Designing a minibinder against a DUF4440 domain-containing protein

The surface we are covering belongs to a DUF4440 domain-containing protein from Actinomycetota. It is a spread of strands and adjoining loops, where hydrophobic side chains lie among polar ones. Our binder is a helical protein of 94 residues. None of these designs has been made or tested, so every structure and binding effect is a prediction.

The target: MNDTKQSAEDLAILAQLNNDYVHSDQFNDVQRFSEFLAEDFIVQTPGVTRNREEFLEYIAKPRPFKDLAVHDVNIRILSDVALIHARATYTMLDDGVHQEALYTDTYQKREGTWVCVAACAIAPGA

The starting binder: MTEASKKFIEALIIYNKGEILFLTAKQEGFSEEEYEEMKSIRKEFLKTLKELEKIVKKKGNENDKKLLAYAKYSYGTMVFYEMLFEMFLKEQNQ

Predicted structure:
């Protein structure tokens, strides 16, 4: 019956990965992303789907926003797959407008290590 | 990586297409072309879900059953999105 201890350890790792994702997105940390994004990673947003290489190139560019923060983090472990749901807030640099996005990131445990295999972000509807 | 978890991730990627399509249309307006695309995405998800179900029934462990349960729940959400899409499209076109 190691599920409770393993689940707590996995949750802590996934929470740190979520923090690292958010920090890396705000501060162009391409190196950190390269460490936990799977080779087959894709990110899906309205009108744009990027693979790992395309995403890393995109992240390397100056970020058009500041004060990226996450809220309402919910982590669900389903076997060797985990889902991180959360709400991101940020401020656009060009017009100062506060923005919000809902995201779901999908992680998979590969050879004992959690890697991000998919991300999806959408502005909230009504 | 199990065969079930690989199929499950394929299903989630299809689900994301449908969710993005619906939520974008809610903000920007609904179209007949997008409604046909919504139906196509749901059908693609259902095909992948049936493949996942076969994998889980043949060789699935208890953890793989959690993946299947989540995928079935996700399908329900897609059916609901499709129903709402049709409803909003009709209202918009009056």
């Amino acid at each position: 019956m190691n599920d409770t201890k393993q689940s707590a350890e996995d949750l802590a790792i996934l929470a740190q990965l979520n923090n690292d994702y958010v920090h890396s997105d705000q501060f162009n940390d391409v190196q950190r992303f390269s460490e936990f994004l799977a080779e087959d990673f894709i990110v899906q947003t309205p009108g744009v789907t990027r693979n790992r290489e395309e995403f890393l190139e995109y992240i390397a560019k100056p970020r058009p926003f500041k004060d990226l923060a996450v809220h309402d983090v919910n982590i669900r472990i389903l076997s060797d797959v985990a889902l991180i749901h959360a709400r991101a807030t940020y401020t656009m640099l060009d017009d100062g407008v506060h923005q919000e996005a809902l995201y779901t990131d999908t992680y998979q445990k590969r050879e004992g290590t959690w890697v991000c295999v998919a991300a999806c972000a959408i502005a909230p509807g009504a | 990586m199990t065969e079930a978890s690989k199929k499950f991730i394929e299903a989630l990627i299809i689900y994301n297409k449908g969710e993005i399509l619906f939520l974008t249309a809610k903000q920007e307006g609904f179209s007949e072309e997008e409604y046909e695309e919504m139906k196509s995405i749901r059908k693609e998800f259902l095909k992948t879900l049936k493949e996942l179900e076969k994998i889980v029934k043949k060789k699935g462990n208890e953890n793989d059953k959690k993946l299947l349960a989540y995928a079935k729940y996700s399908y329900g959400t897609m059916v609901f999105y499709e129903m709402l899409f049709e409803m909003f499209l009709k209202e918009q076109n009056q």

The binder's first helix runs from target Asp80 and Val81, past Gln44, to Ile122, while its third helix lies against target Arg76, Leu78, Ser79 and Leu83. All edits are in the binder, and each variant is compared with its parent, the best design so far.

1. We begin with p.Ile9Leu, at a first-helix residue that packs against target Val81, Gln108 and Val117. The variant is far less likely to bind, by the model, and has no reliable pose. Leucine is just as large and oily but branches differently, so the site probably depends on shape.

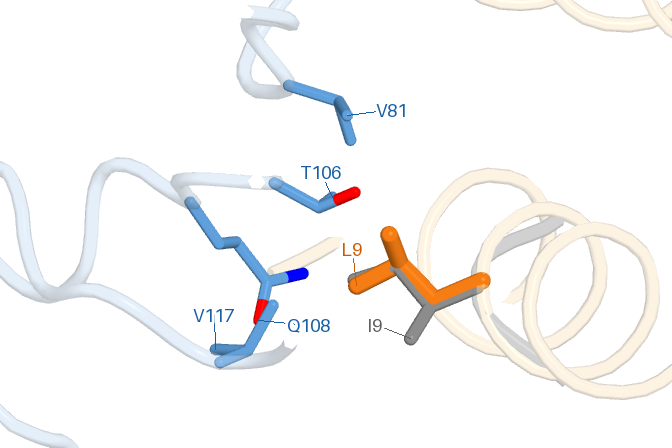
The edit p.Ile9Leu on the parent's pose near target Val81, Gln108 and Val117, with the old side chain gray, the new one orange and target residues blue. Only one of the repeated predictions is pictured each time, with dashes for its possible hydrogen bonds; the discussion ignores those that don't recur across predictions.

2. Next, p.Thr2Ser changes a residue that only grazes target Asp80. Predicted stability hardly moves, and we keep the parent. Serine grazes the same aspartate, suggesting that the missing methyl did little.

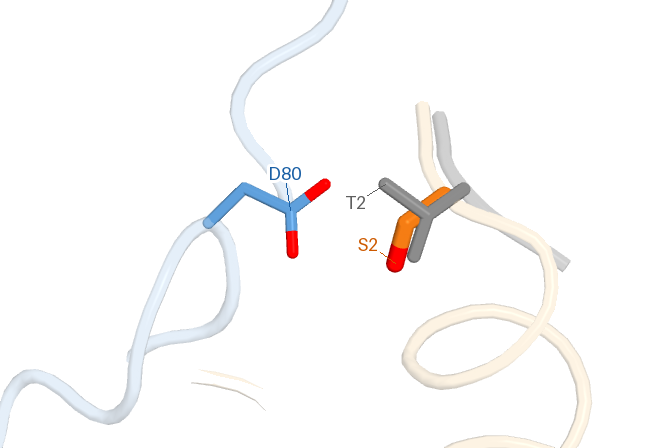
The edit p.Thr2Ser beside target Asp80.

3. Farther along the helix, p.Leu23Asn replaces a leucine resting on target Ile122. This is predicted to stabilize the complex, and the variant becomes the parent. Asparagine keeps that packing and adds a hydrogen bond to the backbone of target Ala123, a bond binder Gln27 gives up. Binder Met1 also picks up target Arg110. The short amide may be well placed to satisfy the loop's backbone.

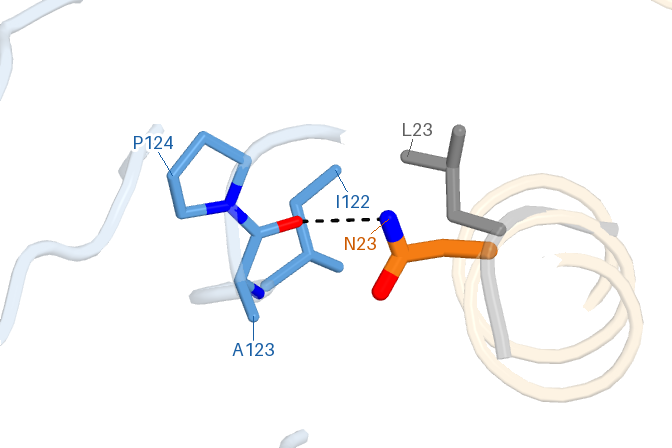
The edit p.Leu23Asn with target Ile122, Ala123 and Pro124.

4. With p.Ile20Val we shorten a side chain that touches target Gln44, Thr45, Pro46, Cys120 and Ile122. By the model, binding is about as likely as before, so the parent stays. Valine no longer reaches Cys120 or Ile122, and binder Gln27 loses a hydrogen bond to the backbone of target Pro124. Apparently the remaining hydrophobic packing is enough.

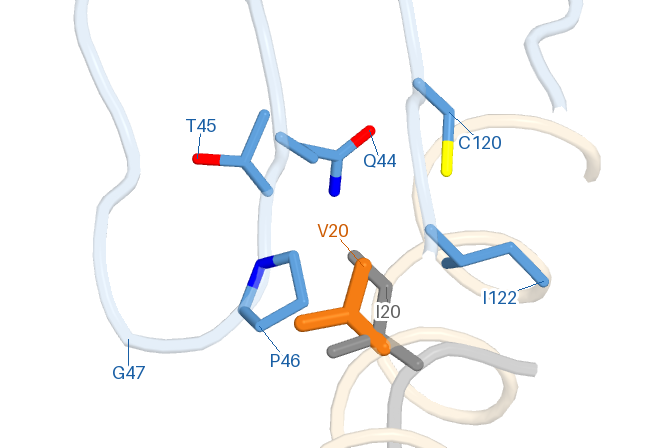
The edit p.Ile20Val amid target Gln44, Thr45, Pro46, Cys120 and Ile122.

5. The pair p.Leu12Val + p.Ile20Gln alters that same isoleucine and a leucine that brushes target Leu83 and Thr106. Together they are predicted to destabilize the complex greatly. Val12 brushes only Thr106. Gln20 hydrogen-bonds to the backbone of target Gln44 and Ala121 but leaves Pro46 and Ile122, and binder Met1, Ile9 and Ile13 lose some packing. A polar group may suit this patch poorly, though we cannot separate the edits.

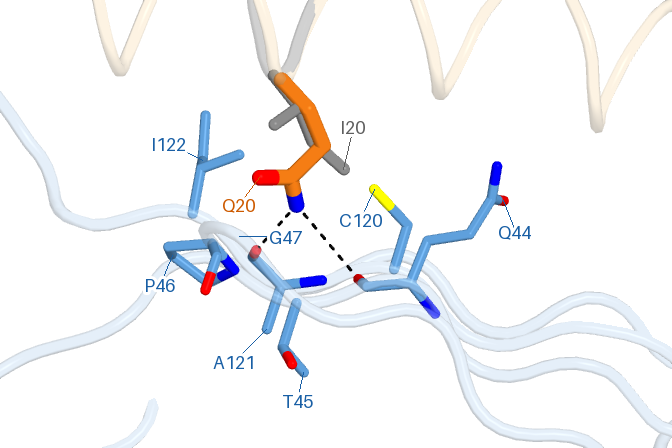
The edit p.Ile20Gln among target Gln44, Thr45, Cys120 and Ala121.

6. Now consider p.Phe8Tyr + p.Ala71Glu. The phenylalanine lies on target Leu78 and Val81; the alanine, in the third helix, has no lasting target contact. The model makes this variant much less likely to bind and cannot place it with confidence. A hydroxyl against hydrophobic residues could be costly, as could a new charge within the binder's fold.

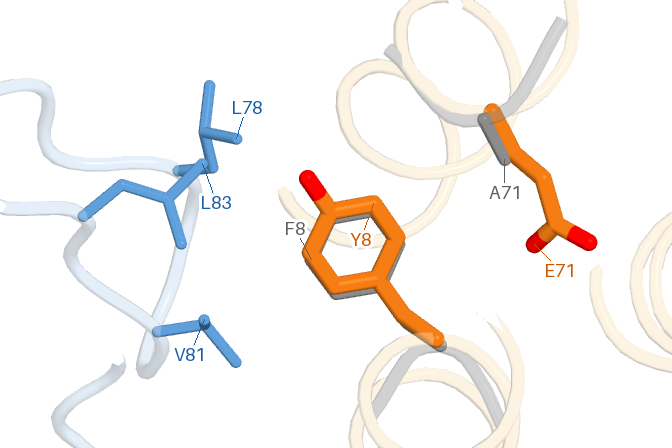
The edits p.Phe8Tyr + p.Ala71Glu on the parent's pose, near target Leu78, Val81 and Leu83.

7. In p.Thr48Val + p.Leu67Ser, the second-helix threonine makes no steady contact, while the leucine packs against target Leu78, Ser79 and Val81. A large destabilization is predicted, and no dependable pose emerges. Small, polar serine could leave that patch uncovered, although the other edit may contribute.

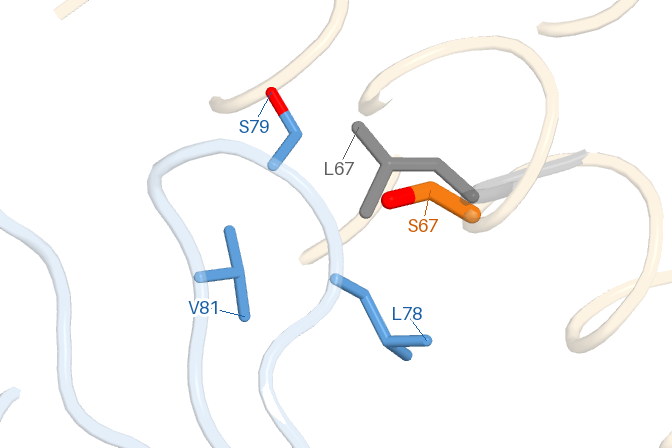
The edit p.Leu67Ser on the parent's pose, by target Leu78, Ser79 and Val81.

8. With p.Lys6Ile + p.Leu67Ala we change that leucine again, along with a lysine that skims target Gln108. Binding becomes far less likely, by the model, and the pose is uncertain. This variant and the previous one both remove bulk at position 67, a plausible shared cause, but neither isolates it.

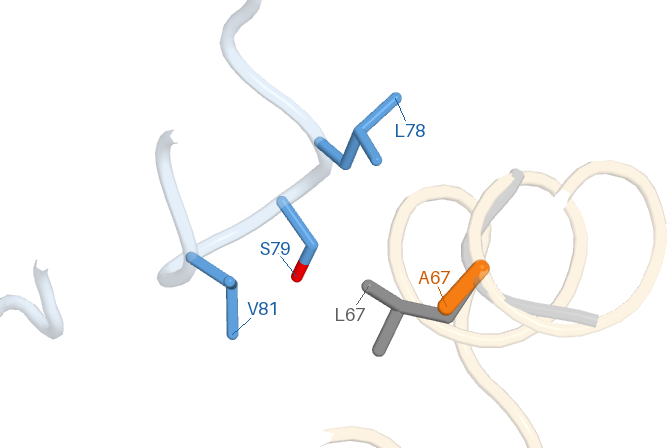
The edit p.Leu67Ala on the parent's pose, by target Leu78, Ser79 and Val81.

9. Then comes p.Met1Ser + p.Lys66Glu. The terminal methionine packs on target Gln108 and Arg110, and the third-helix lysine just reaches target Leu78. The pair is predicted to stabilize the complex, and we carry both edits forward. Ser1 only brushes target Ser79 and Asp80, while Glu66 settles against Leu78. Binder Ser5 loses its hydrogen bond to target Gln108, and binder Leu67 its packing on Ser79. Closer coverage of Leu78 may help, but neither edit can claim the gain alone.

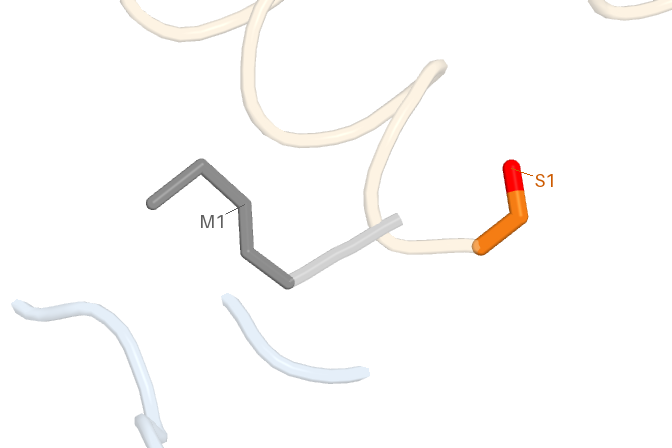
The edit p.Met1Ser, with the earlier binder overlaid on the variant's pose and no target residue near enough to draw.

10. The edits p.Leu12Ile + p.Leu67Met replace one leucine that grazes target Leu83 and Thr106 and another that now packs on target Leu78 and Val81. The predicted effect is neutral, and neither is kept. Ile12 grazes Thr106, and Met67 lightly touches the stretch from Leu78 to Val81. Hydrophobic bulk at position 67 may matter more than a close fit.

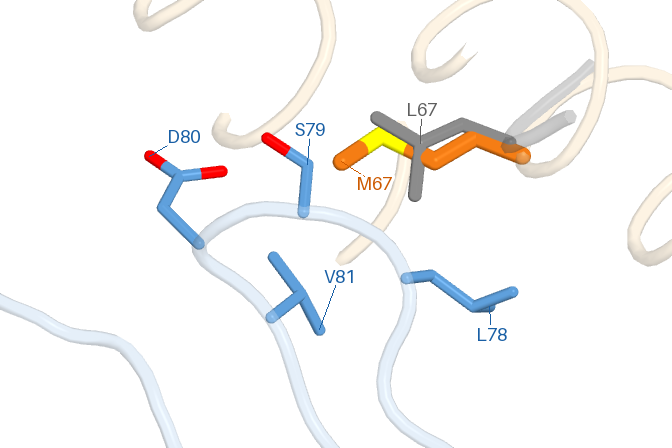
The edit p.Leu67Met alongside target Leu78, Ser79, Asp80 and Val81.

11. In p.Lys17Gln + p.Asn63Asp, the lysine brushes target Gln44 and the asparagine rests on target Ser79. The variant is about as likely to bind as its parent, by the model, and is set aside. Both contacts persist, so they seem not to depend on charge.

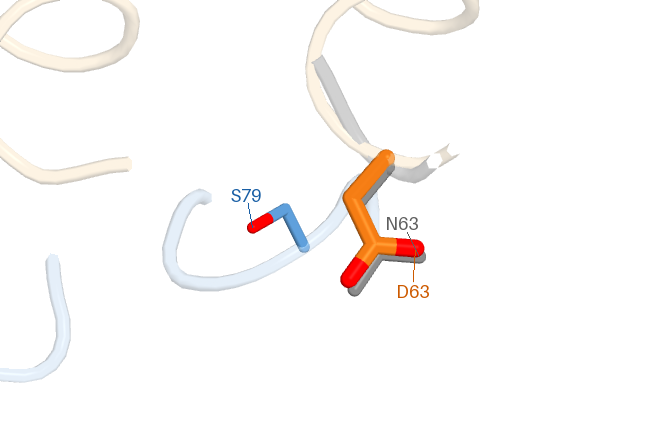
The edit p.Asn63Asp next to target Ser79.

12. On its own, p.Ile20Ser replaces the isoleucine that in this parent covers target Gln44, Thr45, Pro46 and Cys120. It is predicted to destabilize the complex severely. The packing gives way to a hydrogen bond with the Thr45 backbone, and binder Thr24 gains one to the backbone of target Gly47. Binder Phe8 loses target Leu78, and binder Asn16 loses its hydrogen bond to Gln44. Alongside the valine and glutamine variants, this suggests that new hydrogen bonds cannot replace hydrophobic cover here.

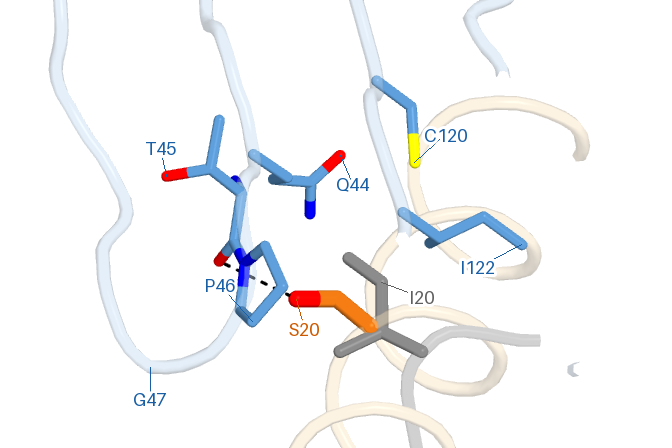
The edit p.Ile20Ser amid target Gln44, Thr45, Pro46, Gly47 and Cys120.

13. Here p.Asn63Asp appears alone, at the residue resting on target Ser79. Modelled stability is essentially unchanged, and the parent stands. Aspartate has nearly the shape of asparagine, which may be why the contact survives.

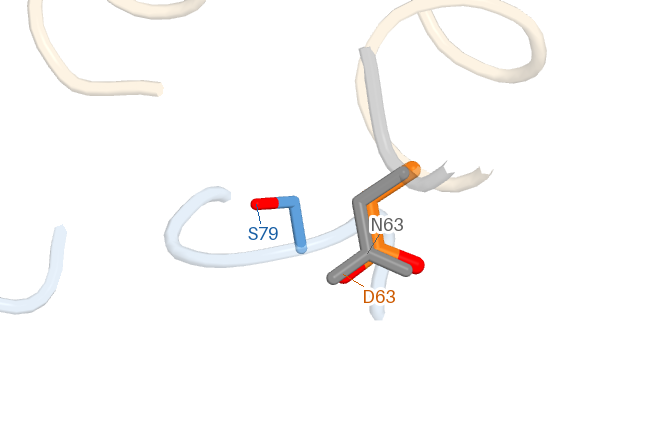
The edit p.Asn63Asp with target Ser79.

14. Take p.Ile9Trp + p.Asn16Pro. The isoleucine sits against target Val81, Gln108 and Val117, while the asparagine hydrogen-bonds to target Gln44 and packs on it and Cys120. By the model, the variant is much less likely to bind, with no trustworthy pose. Either edit could explain this: tryptophan may crowd a site that did not accept leucine, and proline removes the amide and tends to break helices.

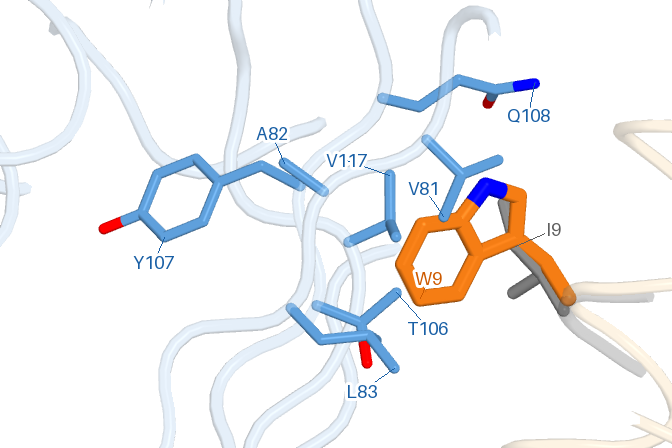
The edit p.Ile9Trp on the parent's pose, among target Val81, Leu83, Thr106, Gln108 and Val117.

15. The pair p.Glu19Leu + p.Asn63Asp changes residues lying on target Ile122 and Ser79, respectively. It is predicted neither to stabilize nor to destabilize the complex appreciably, and is not adopted. Both contacts remain. Perhaps the carbon stem of glutamate already gives Ile122 what leucine offers.

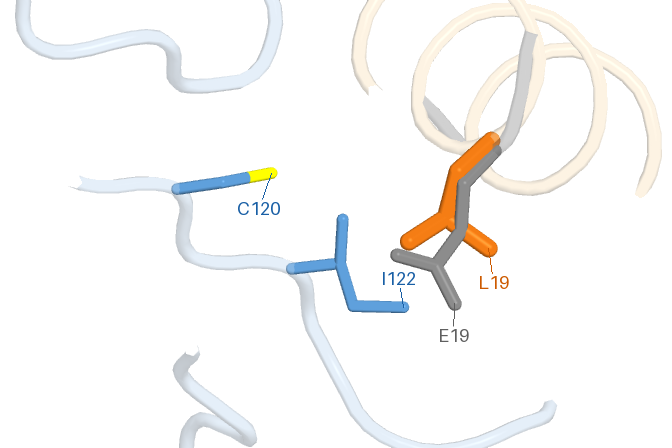
The edit p.Glu19Leu near target Cys120 and Ile122.

16. With p.Gln27Glu we charge a residue that now only skims target Ala123 and Pro124. The modelled likelihood of binding stays much the same, as does our parent. Glutamate skims target Pro124, Gly125 and Ala126, contacts probably too light to matter.

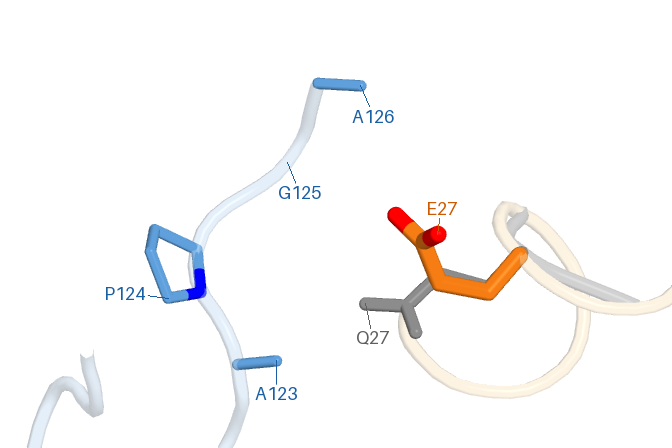
The edit p.Gln27Glu by target Ala123, Pro124, Gly125 and Ala126.

17. The edit p.Leu67Ile rebranches the side chain that packs on target Leu78 and Val81. We see no real change in predicted stability and retain leucine. Isoleucine touches Leu78 and Ser79 only lightly. As with methionine, its bulk seems sufficient, possibly because it also supports the binder's own helices.

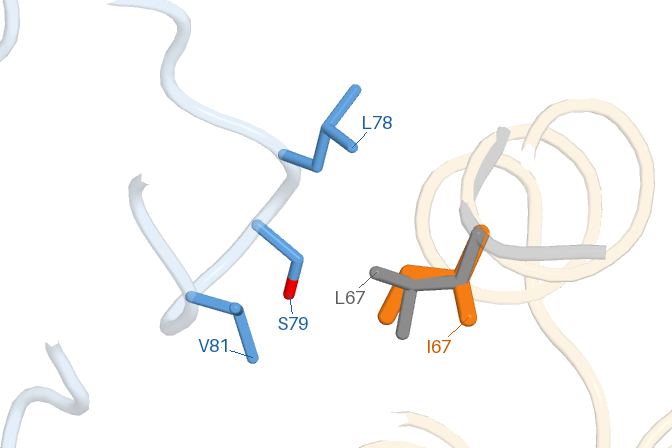
The edit p.Leu67Ile beside target Leu78, Ser79 and Val81.

18. In p.Asn63Arg, a long, positive side chain replaces the asparagine on target Ser79. Binding is no more or less likely to any clear degree, by the model, so the parent remains. Arginine keeps the contact; binder Leu67 regains Ser79, and binder Phe8 loses target Leu78. Since either charge is tolerated, position 63 is probably quite exposed.

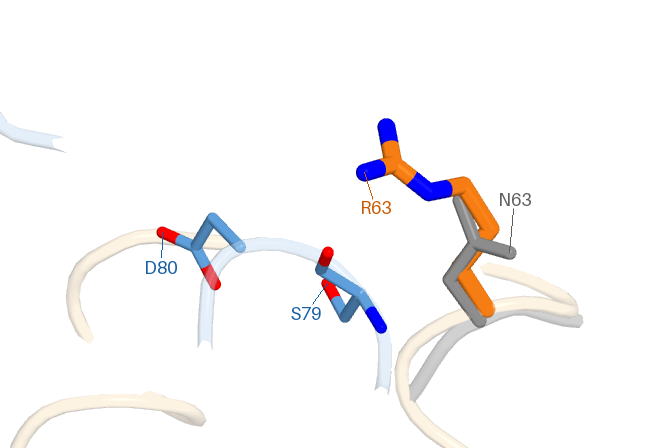
The edit p.Asn63Arg near target Ser79 and Asp80.

19. The edit p.Ser5Met replaces a serine that hydrogen-bonds to target Asp80. The predicted destabilization is large, and the model finds no convincing pose. Methionine cannot supply the hydroxyl's bond, and may be too long for this spot.

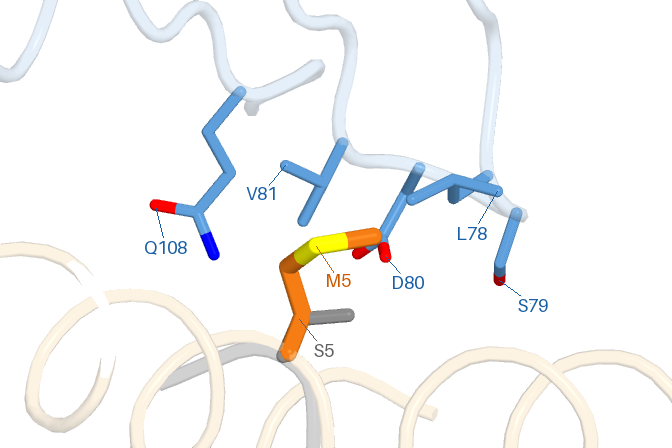
The edit p.Ser5Met on the parent's pose, near target Asp80, Val81 and Gln108.

The best design is therefore variant 9, carrying p.Met1Ser + p.Leu23Asn + p.Lys66Glu. By the model, it is far more likely to bind than the starting design, and its interface is predicted with confidence.

Its sequence: STEASKKFIEALIIYNKGEILFNTAKQEGFSEEEYEEMKSIRKEFLKTLKELEKIVKKKGNENDKELLAYAKYSYGTMVFYEMLFEMFLKEQNQ

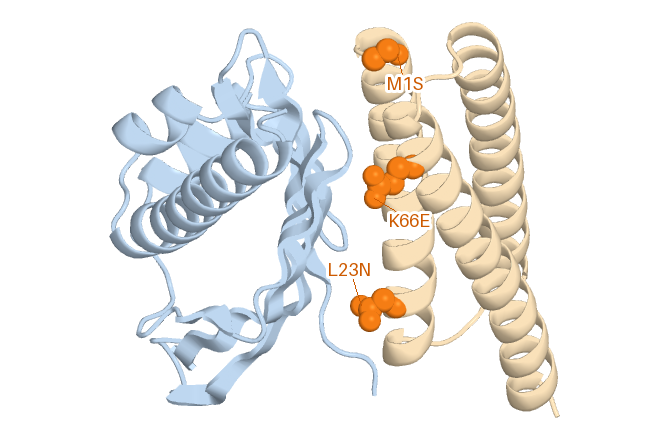
The whole final complex, with the target pale blue, the binder pale orange and side chains that differ from the start as orange spheres.

So what does this target want? The predictions favor hydrophobic cover from binder Phe8 and a bulky residue at 67 over target Leu78 and Val81, isoleucine specifically at 9 against target Val81 and Val117, and isoleucine or valine at 20 against target Gln44 through Pro46. Binder Ile13 and Tyr70 extend that cover, though neither was varied.

Around this core, they favor short polar side chains: Ser5 for target Asp80, Asn16 for target Gln44, and Asn23 for the backbone of target Ala123. Ser1 and Glu66 are favored as a pair, while binder positions 2, 17, 19, 27 and 63 tolerate the changes tried. The predictions argue against reshaping Ile9, putting a long hydrophobic residue at 5 or making position 20 polar. On the weaker evidence of paired edits, they also argue against shrinking position 67, adding a hydroxyl to Phe8 and placing proline in the first helix.